# Side-chain swaps in an antibody against PsbQ

The target is the photosystem II protein PsbQ from *Nostoc*.

Target sequence: MKSIFIGYLLALTLLTACSKAAPDRLTEELQTVKSWTATSKMVADAWVRGAVPKVYAKQTLNKAQQEFQTETDNIAQIESSTAIPQSYKLALLGHIKRLAKITEQMSTAVEQENYSVVSQRLGDLSQEGQTLDSQLPQQNKP

Starting antibody Fv, numbered sequentially along each chain: VH: QVQLVQSGAEVKKPGASVKVSCKAFGYTFTSYYIHWVRQAPGQGLEWVGWIDPFIDETNYAQKFQGRVTMTRDTSISTAYMELSRLRSDDTAVYYCARHPLFLSAFDIWGQGTMVTVSS VL: DIQMTQSPSSVSASVGDRVTIACRASESILTTLNWYQQRPGKAPQLLIYAASKLHSGVPSRFSGSGSGTDFTLTINSLQPEDFATYYCQQSVSFLNTFGGGTKLEIK

Predicted starting complex, target first:
């Protein structure tokens, strides 16, 4: 009885913790997006400087592209509300699709050893980050 | 100095096609969606579709599916709308409008392009 | 598809009057409702976004309110330059629908 009751309370607590409110879930997904954006910038810059091998940079950028696609699915499943309007969610999905495209193009350019295209895509990553920060009211900050 | 400048008026016969241009000034062209909206004489606004100029993704109103094509040339910051198999009821002013990704509104509009389809 | 119904289709008013224009959505759009002003022979201009937020440079005599399905645009102390056609727009899914418009005329 004690073990069953403790197990039920732990399961209920875990369900409550896993049943995060939509704004908290969105914040987690956006932090993942920001983390992979930073990783993509860092690895591409390191490859341009000769600090990492081509295979490592390509594989990391491919992983980032896959993670951006996963985040598209995760964010699409978050329910719209007054706190997360559907138009805001669709704008986020548009942004993440752009990041996925950029990392795909960077991975291809790394394979082709096209330093100028990689540098251009680094600029595109920076532009998307500035667009995110400047285009919305400050309502989605952690 | 942010603005959208559209191509000049067009007169077409039924069955022809028209391609209207929309050139962006004073902002990063690929950071914003471009929408196309038309207005028949004396009538209201009718949404035609949008393009994301960065990834070349488009979405068209069902009424125009199969007749409209939206494209862009990022090297000259220009969006295009081509409408084929023109009919007299396609006579309208065609506007392009900028849509910031995170704003659900059209904050900058082109001056409009009159397209006249006469039999 | 979300249908937008504007009323009235036209209104006559004098300078200094208060005017209210209504917009109704066929289903809830939360606050994803915009208002545009179109002067004769000109392109539309954004007035209000997110139901109630004034666009940059718009005079404070304009205000918007509502959420869900029922929205209003209010113009306090009407000015000569306010005689125009006003459109509401929903853009919930980037699949946009405009209201039919309300023409505001000098009485």

Every structure and binding outcome here is a computed prediction, not a measurement.

## 1. Heavy-chain F54M + light-chain F94Y

This mutant is predicted to bind far better and becomes the parent sequence. In CDR-H2, Phe54 lies against target Arg98 and Ile102, whereas the flexible Met54 reaches Arg98 and Glu128. In CDR-L3, Tyr94 gives up packing on target Ser87 and Ala91 but hydrogen-bonds to the Leu90 backbone. Either swap could account for the gain.

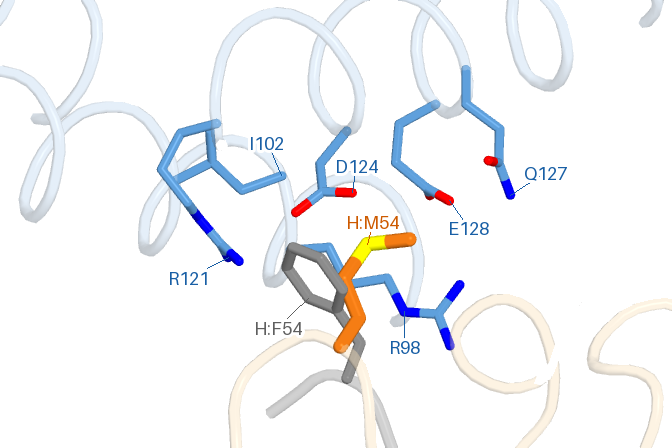
Heavy-chain F54M, with the old side chain gray, the new one orange, and target residues including Arg98, Ile102 and Glu128 blue. Only one of the repeated predictions is pictured each time, with dashes for its possible hydrogen bonds; some don't hold up in repeat predictions, and the text doesn't count them.

## 2. Heavy-chain M54F + S104P

These swaps are predicted to bind much worse. In the parent sequence, Met54 rests on target Arg98 and Glu128, while Ser104 in CDR-H3 grazes target Ser87. The mutant cannot be placed reliably, so its contacts offer no explanation.

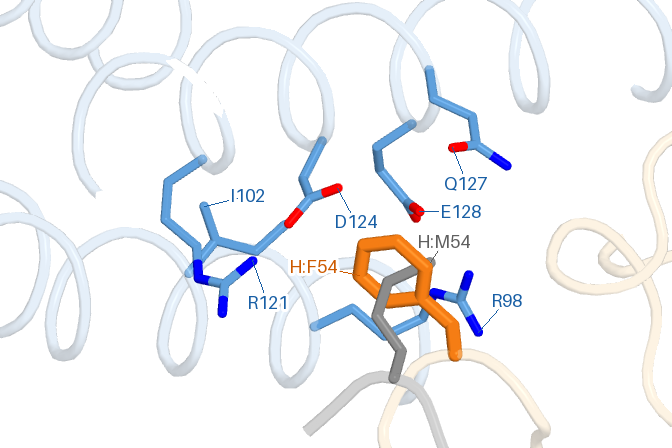
Heavy-chain M54F beside target Arg98, Ile102 and Glu128.

## 3. Heavy-chain S104P + light-chain Y94F

The pair is predicted to destabilize the complex greatly. Pro104 packs against target Ser87, and Phe94 still touches target Leu90 but lacks the hydroxyl to bond with its backbone. Heavy-chain Ser31 also loses a backbone hydrogen bond to target Arg98. The missing bonds may outweigh the added packing.

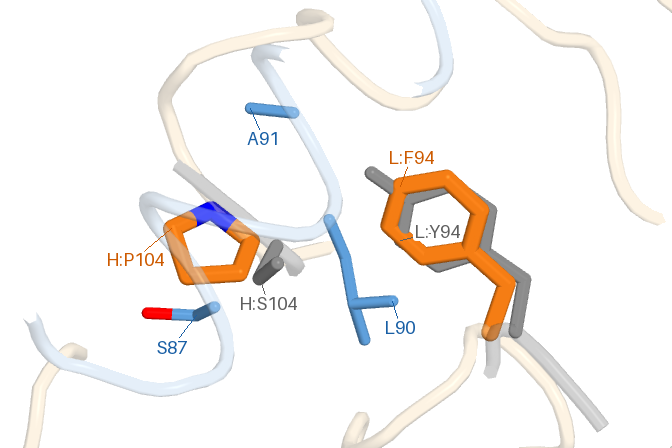
Light-chain Y94F and heavy-chain S104P near target Ser87, Leu90 and Ala91.

## 4. Heavy-chain S104L + light-chain Y94N

Predicted binding is far weaker, and no dependable pose emerges. Leucine may crowd target Ser87, which serine only brushes, and asparagine may be too short to replace tyrosine against target Leu90.

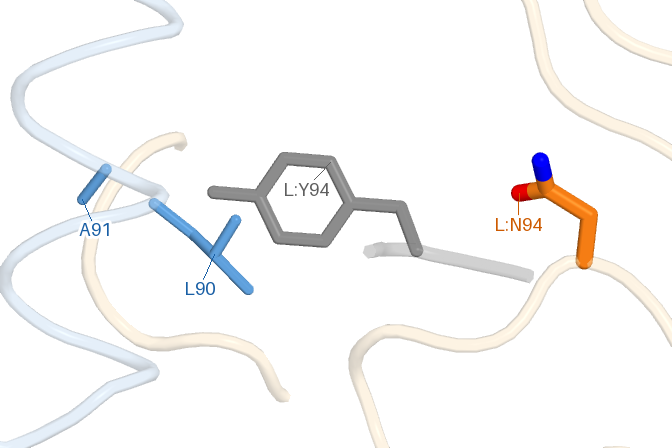
Light-chain Y94N overlaid on the parent pose, by target Leu90 and Ala91.

## 5. Heavy-chain M54I + light-chain T32Y

This mutant is predicted to bind much more weakly, and its placement is uncertain. Branched isoleucine may fit poorly where methionine meets target Arg98 and Glu128. In CDR-L1, tyrosine puts a large ring where threonine just reaches target Ser87.

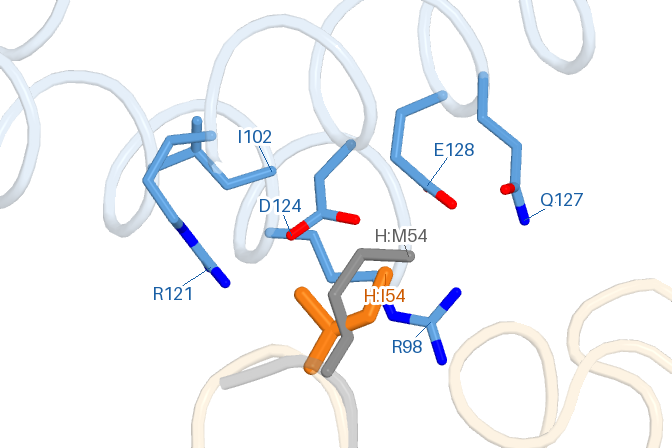
Heavy-chain M54I overlaid on the parent pose, near target Arg98, Ile102 and Glu128.

## 6. Light-chain S91T + Y94F

Together these swaps are predicted to bind better, and both enter the parent sequence. Ser91 in CDR-L3 has no consistent partner, while Thr91, a methyl group larger, lightly touches target Ser87 and Leu90. Phe94 loses tyrosine's hydrogen bond and packing at target Leu90. These contacts do not readily explain the gain, but they suggest that the bond is dispensable.

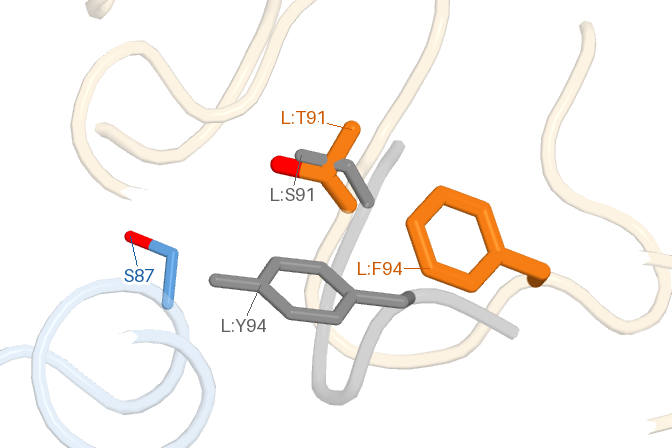
Light-chain S91T + Y94F near target Ser87, with the old binder overlaid on the new pose.

## 7. Heavy-chain M54F + S104P

On the updated parent sequence, this pair is again predicted to bind far worse, with no trustworthy pose. Phenylalanine may miss methionine's contact with target Glu128, or proline may constrain CDR-H3 near target Ser87. Repeating the pair cannot separate these possibilities.

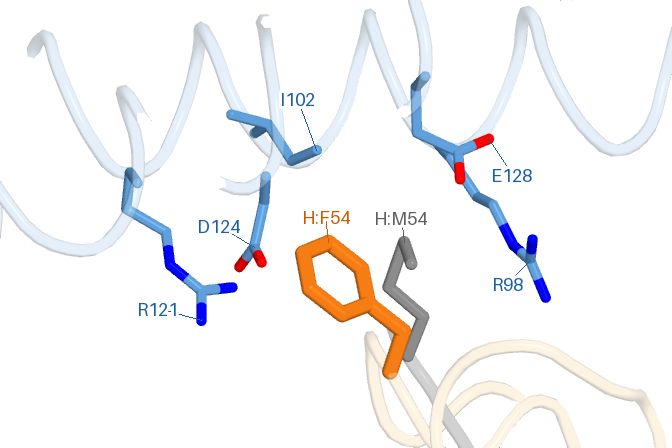
Heavy-chain M54F overlaid on the parent pose, beside target Arg98, Ile102 and Glu128.

## 8. Heavy-chain T30S + D52W

These swaps are predicted to destabilize the complex severely, leaving its geometry unresolved. The parent sequence holds target Arg98 through the backbone of Thr30 in CDR-H1 and a salt bridge from Asp52 in CDR-H2. Serine could keep a backbone bond, but bulky, neutral tryptophan cannot form a salt bridge, making it the likelier cause.

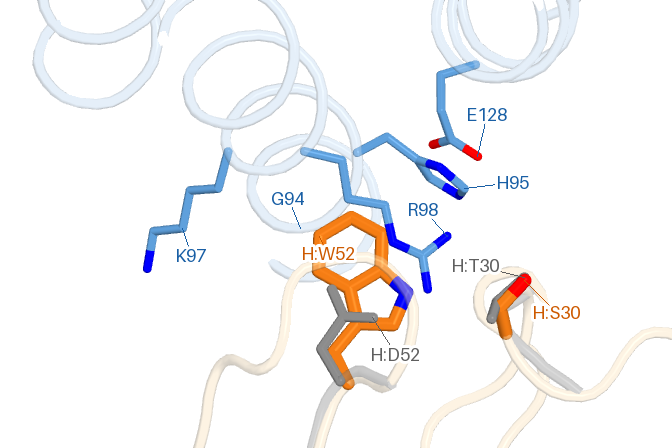
Heavy-chain T30S + D52W overlaid on the parent pose, near target His95, Lys97 and Arg98.

## 9. Heavy-chain M54Y + I55F

Much weaker binding is predicted here. Met54 and Ile55 both lean on target Arg98, also reaching Glu128 and Lys101 respectively. Neighboring aromatic rings may be too bulky for this helix surface, though there is no reliable pose to check.

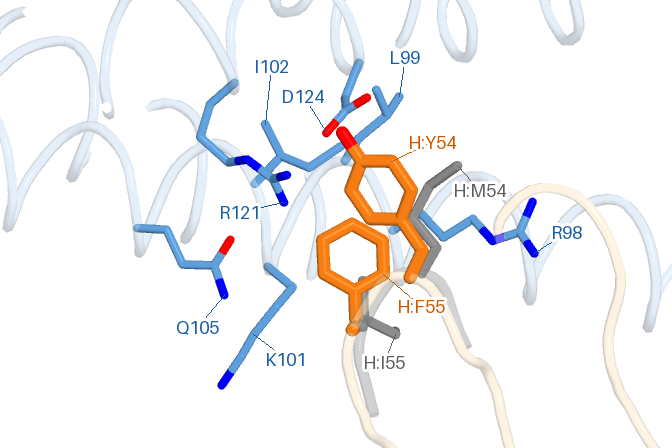
Heavy-chain M54Y + I55F overlaid on the parent pose, by target Arg98, Lys101 and Ile102.

## 10. Heavy-chain S104G + light-chain T32D

This mutant is predicted to bind more tightly and becomes the parent sequence. Where Thr32 only skims target Ser87, Asp32 packs against it and hydrogen-bonds to its side chain and to the backbone of Gln86 and Ser87. These target residues begin a helix, where exposed backbone NH groups often suit a carboxylate.

Gly104 makes no lasting contact, while heavy-chain Phe102 gains packing on target Thr131. Aspartate offers the clearer explanation, but glycine may help CDR-H3 settle.

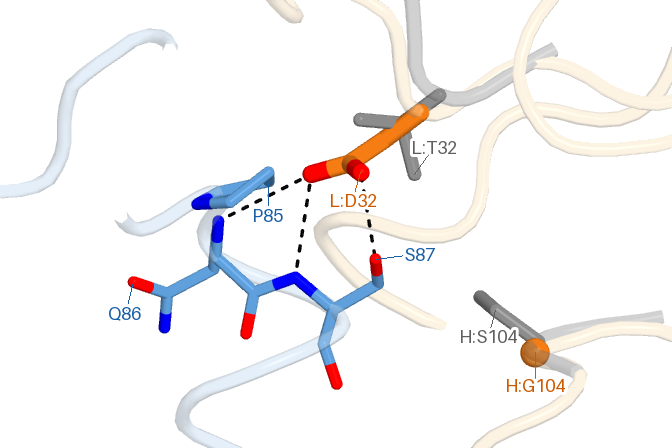
Light-chain T32D and heavy-chain S104G with target Pro85, Gln86 and Ser87.

## 11. Heavy-chain Y33G + light-chain D32A

The combination is predicted to bind far worse and yields no convincing pose. Alanine's side chain cannot reproduce aspartate's hydrogen bonds to target Gln86 and Ser87. Tyr33 in CDR-H1 only grazes target Gly94 and Arg98, but its ring may support the surrounding loops.

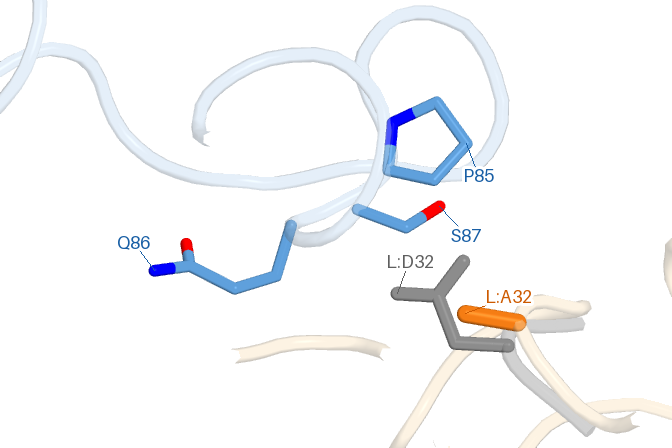
Light-chain D32A overlaid on the parent pose, beside target Pro85, Gln86 and Ser87.

## 12. Heavy-chain I55V + light-chain D32Y

Predicted binding weakens sharply, and the antibody shifts on the target. Tyr32 exchanges aspartate's bonds at target Gln86 and Ser87 for packing on Pro85 and a hydrogen bond to Asn140. The shorter Val55 meets target Lys97 instead of Arg98 and Lys101.

Heavy-chain Met54, Leu101 and Phe102 lose touch with target Glu128, His95 and Tyr88 respectively. The new contacts apparently fail to compensate.

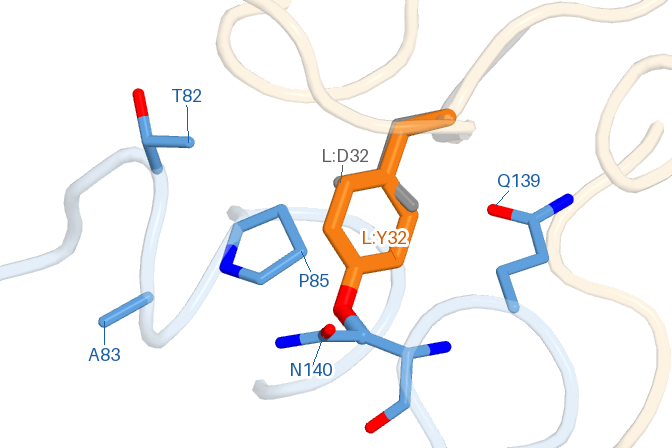
Light-chain D32Y near target Pro85 and Asn140, with the old binder overlaid on the new pose.

## 13. Heavy-chain L101N + light-chain D32G

This pair is predicted to destabilize the complex strongly, with no clear docking arrangement. Leu101 in CDR-H3 covers target Ala91, Gly94 and His95, a patch that probably suits leucine better than polar asparagine. Glycine also removes the carboxylate that engages target Gln86 and Ser87.

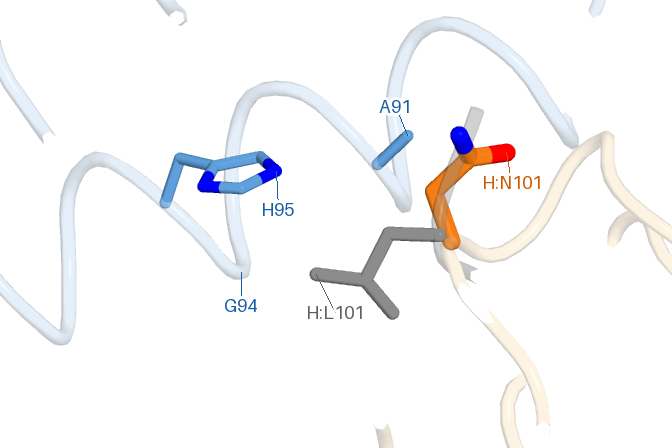
Heavy-chain L101N overlaid on the parent pose, against target Ala91, Gly94 and His95.

## 14. Heavy-chain M54F + F102G

The mutant is predicted to bind much worse, and its position is unreliable. Phe102 in CDR-H3 nestles among target Tyr88, Ala91, Leu92, His95, Thr131 and Gln135. Glycine would leave that space empty, although replacing Met54 beside target Arg98 and Glu128 may also contribute.

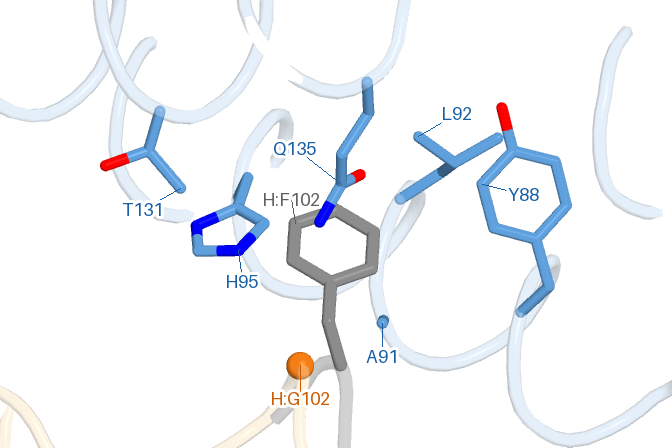
Heavy-chain F102G among target Tyr88, Ala91, Leu92, His95, Thr131 and Gln135.

## 15. Light-chain D32M + V92L

Far weaker binding is predicted, without a credible pose. Methionine lacks aspartate's oxygens for bonding to target Gln86 and Ser87. Val92 in CDR-L3 already sits against target Gln86, so the larger leucine may crowd it.

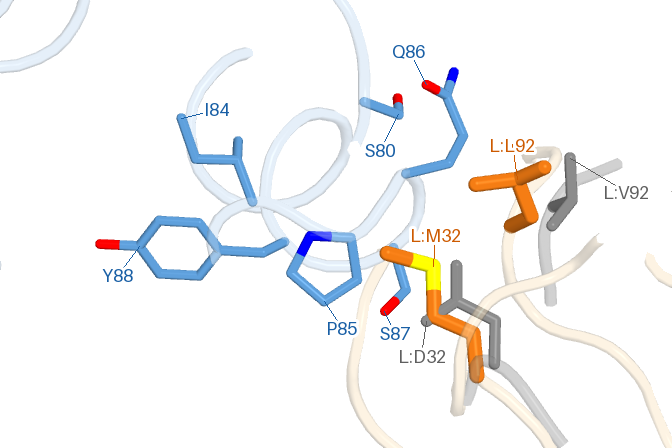
Light-chain D32M + V92L overlaid on the parent pose, near target Pro85, Gln86 and Ser87.

## What PsbQ wants from a binder

Mutant 10 is the best overall and is predicted to bind far better than the start. It carries heavy-chain F54M + S104G and light-chain T32D + S91T.

Final sequence: VH: QVQLVQSGAEVKKPGASVKVSCKAFGYTFTSYYIHWVRQAPGQGLEWVGWIDPMIDETNYAQKFQGRVTMTRDTSISTAYMELSRLRSDDTAVYYCARHPLFLGAFDIWGQGTMVTVSS VL: DIQMTQSPSSVSASVGDRVTIACRASESILTDLNWYQQRPGKAPQLLIYAASKLHSGVPSRFSGSGSGTDFTLTINSLQPEDFATYYCQQTVSFLNTFGGGTKLEIK

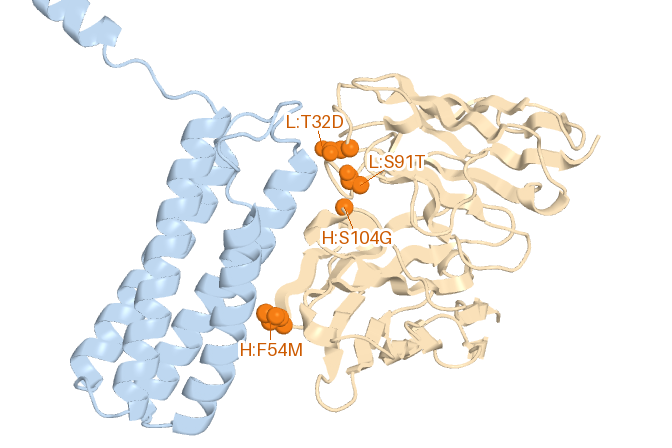
The final complex, with the target pale blue, the binder pale orange, and side chains that differ from the start as orange spheres.

Because the swaps come in pairs, preferences at single positions are inferences. The predictions favor acidic side chains at heavy-chain Asp52 and Glu57, paired with target Arg98 and Lys97 respectively, and at light-chain Asp32, facing target Gln86 and Ser87. The backbones of heavy-chain Thr30 and Ser31 help hold target Arg98.

For packing, they favor nonaromatic, hydrophobic heavy-chain Met54 and Ile55 around target Arg98, heavy-chain Leu101 over target Gly94, and the ring of heavy-chain Phe102 beside target Tyr88 and His95. Small residues appear to suit heavy-chain position 104 and light-chain position 91.

The predictions argue against rings or branching at heavy-chain position 54, proline or leucine at heavy-chain position 104, stripping the hydrophobic side chains from CDR-H3, and giving up heavy-chain Asp52 or light-chain Asp32.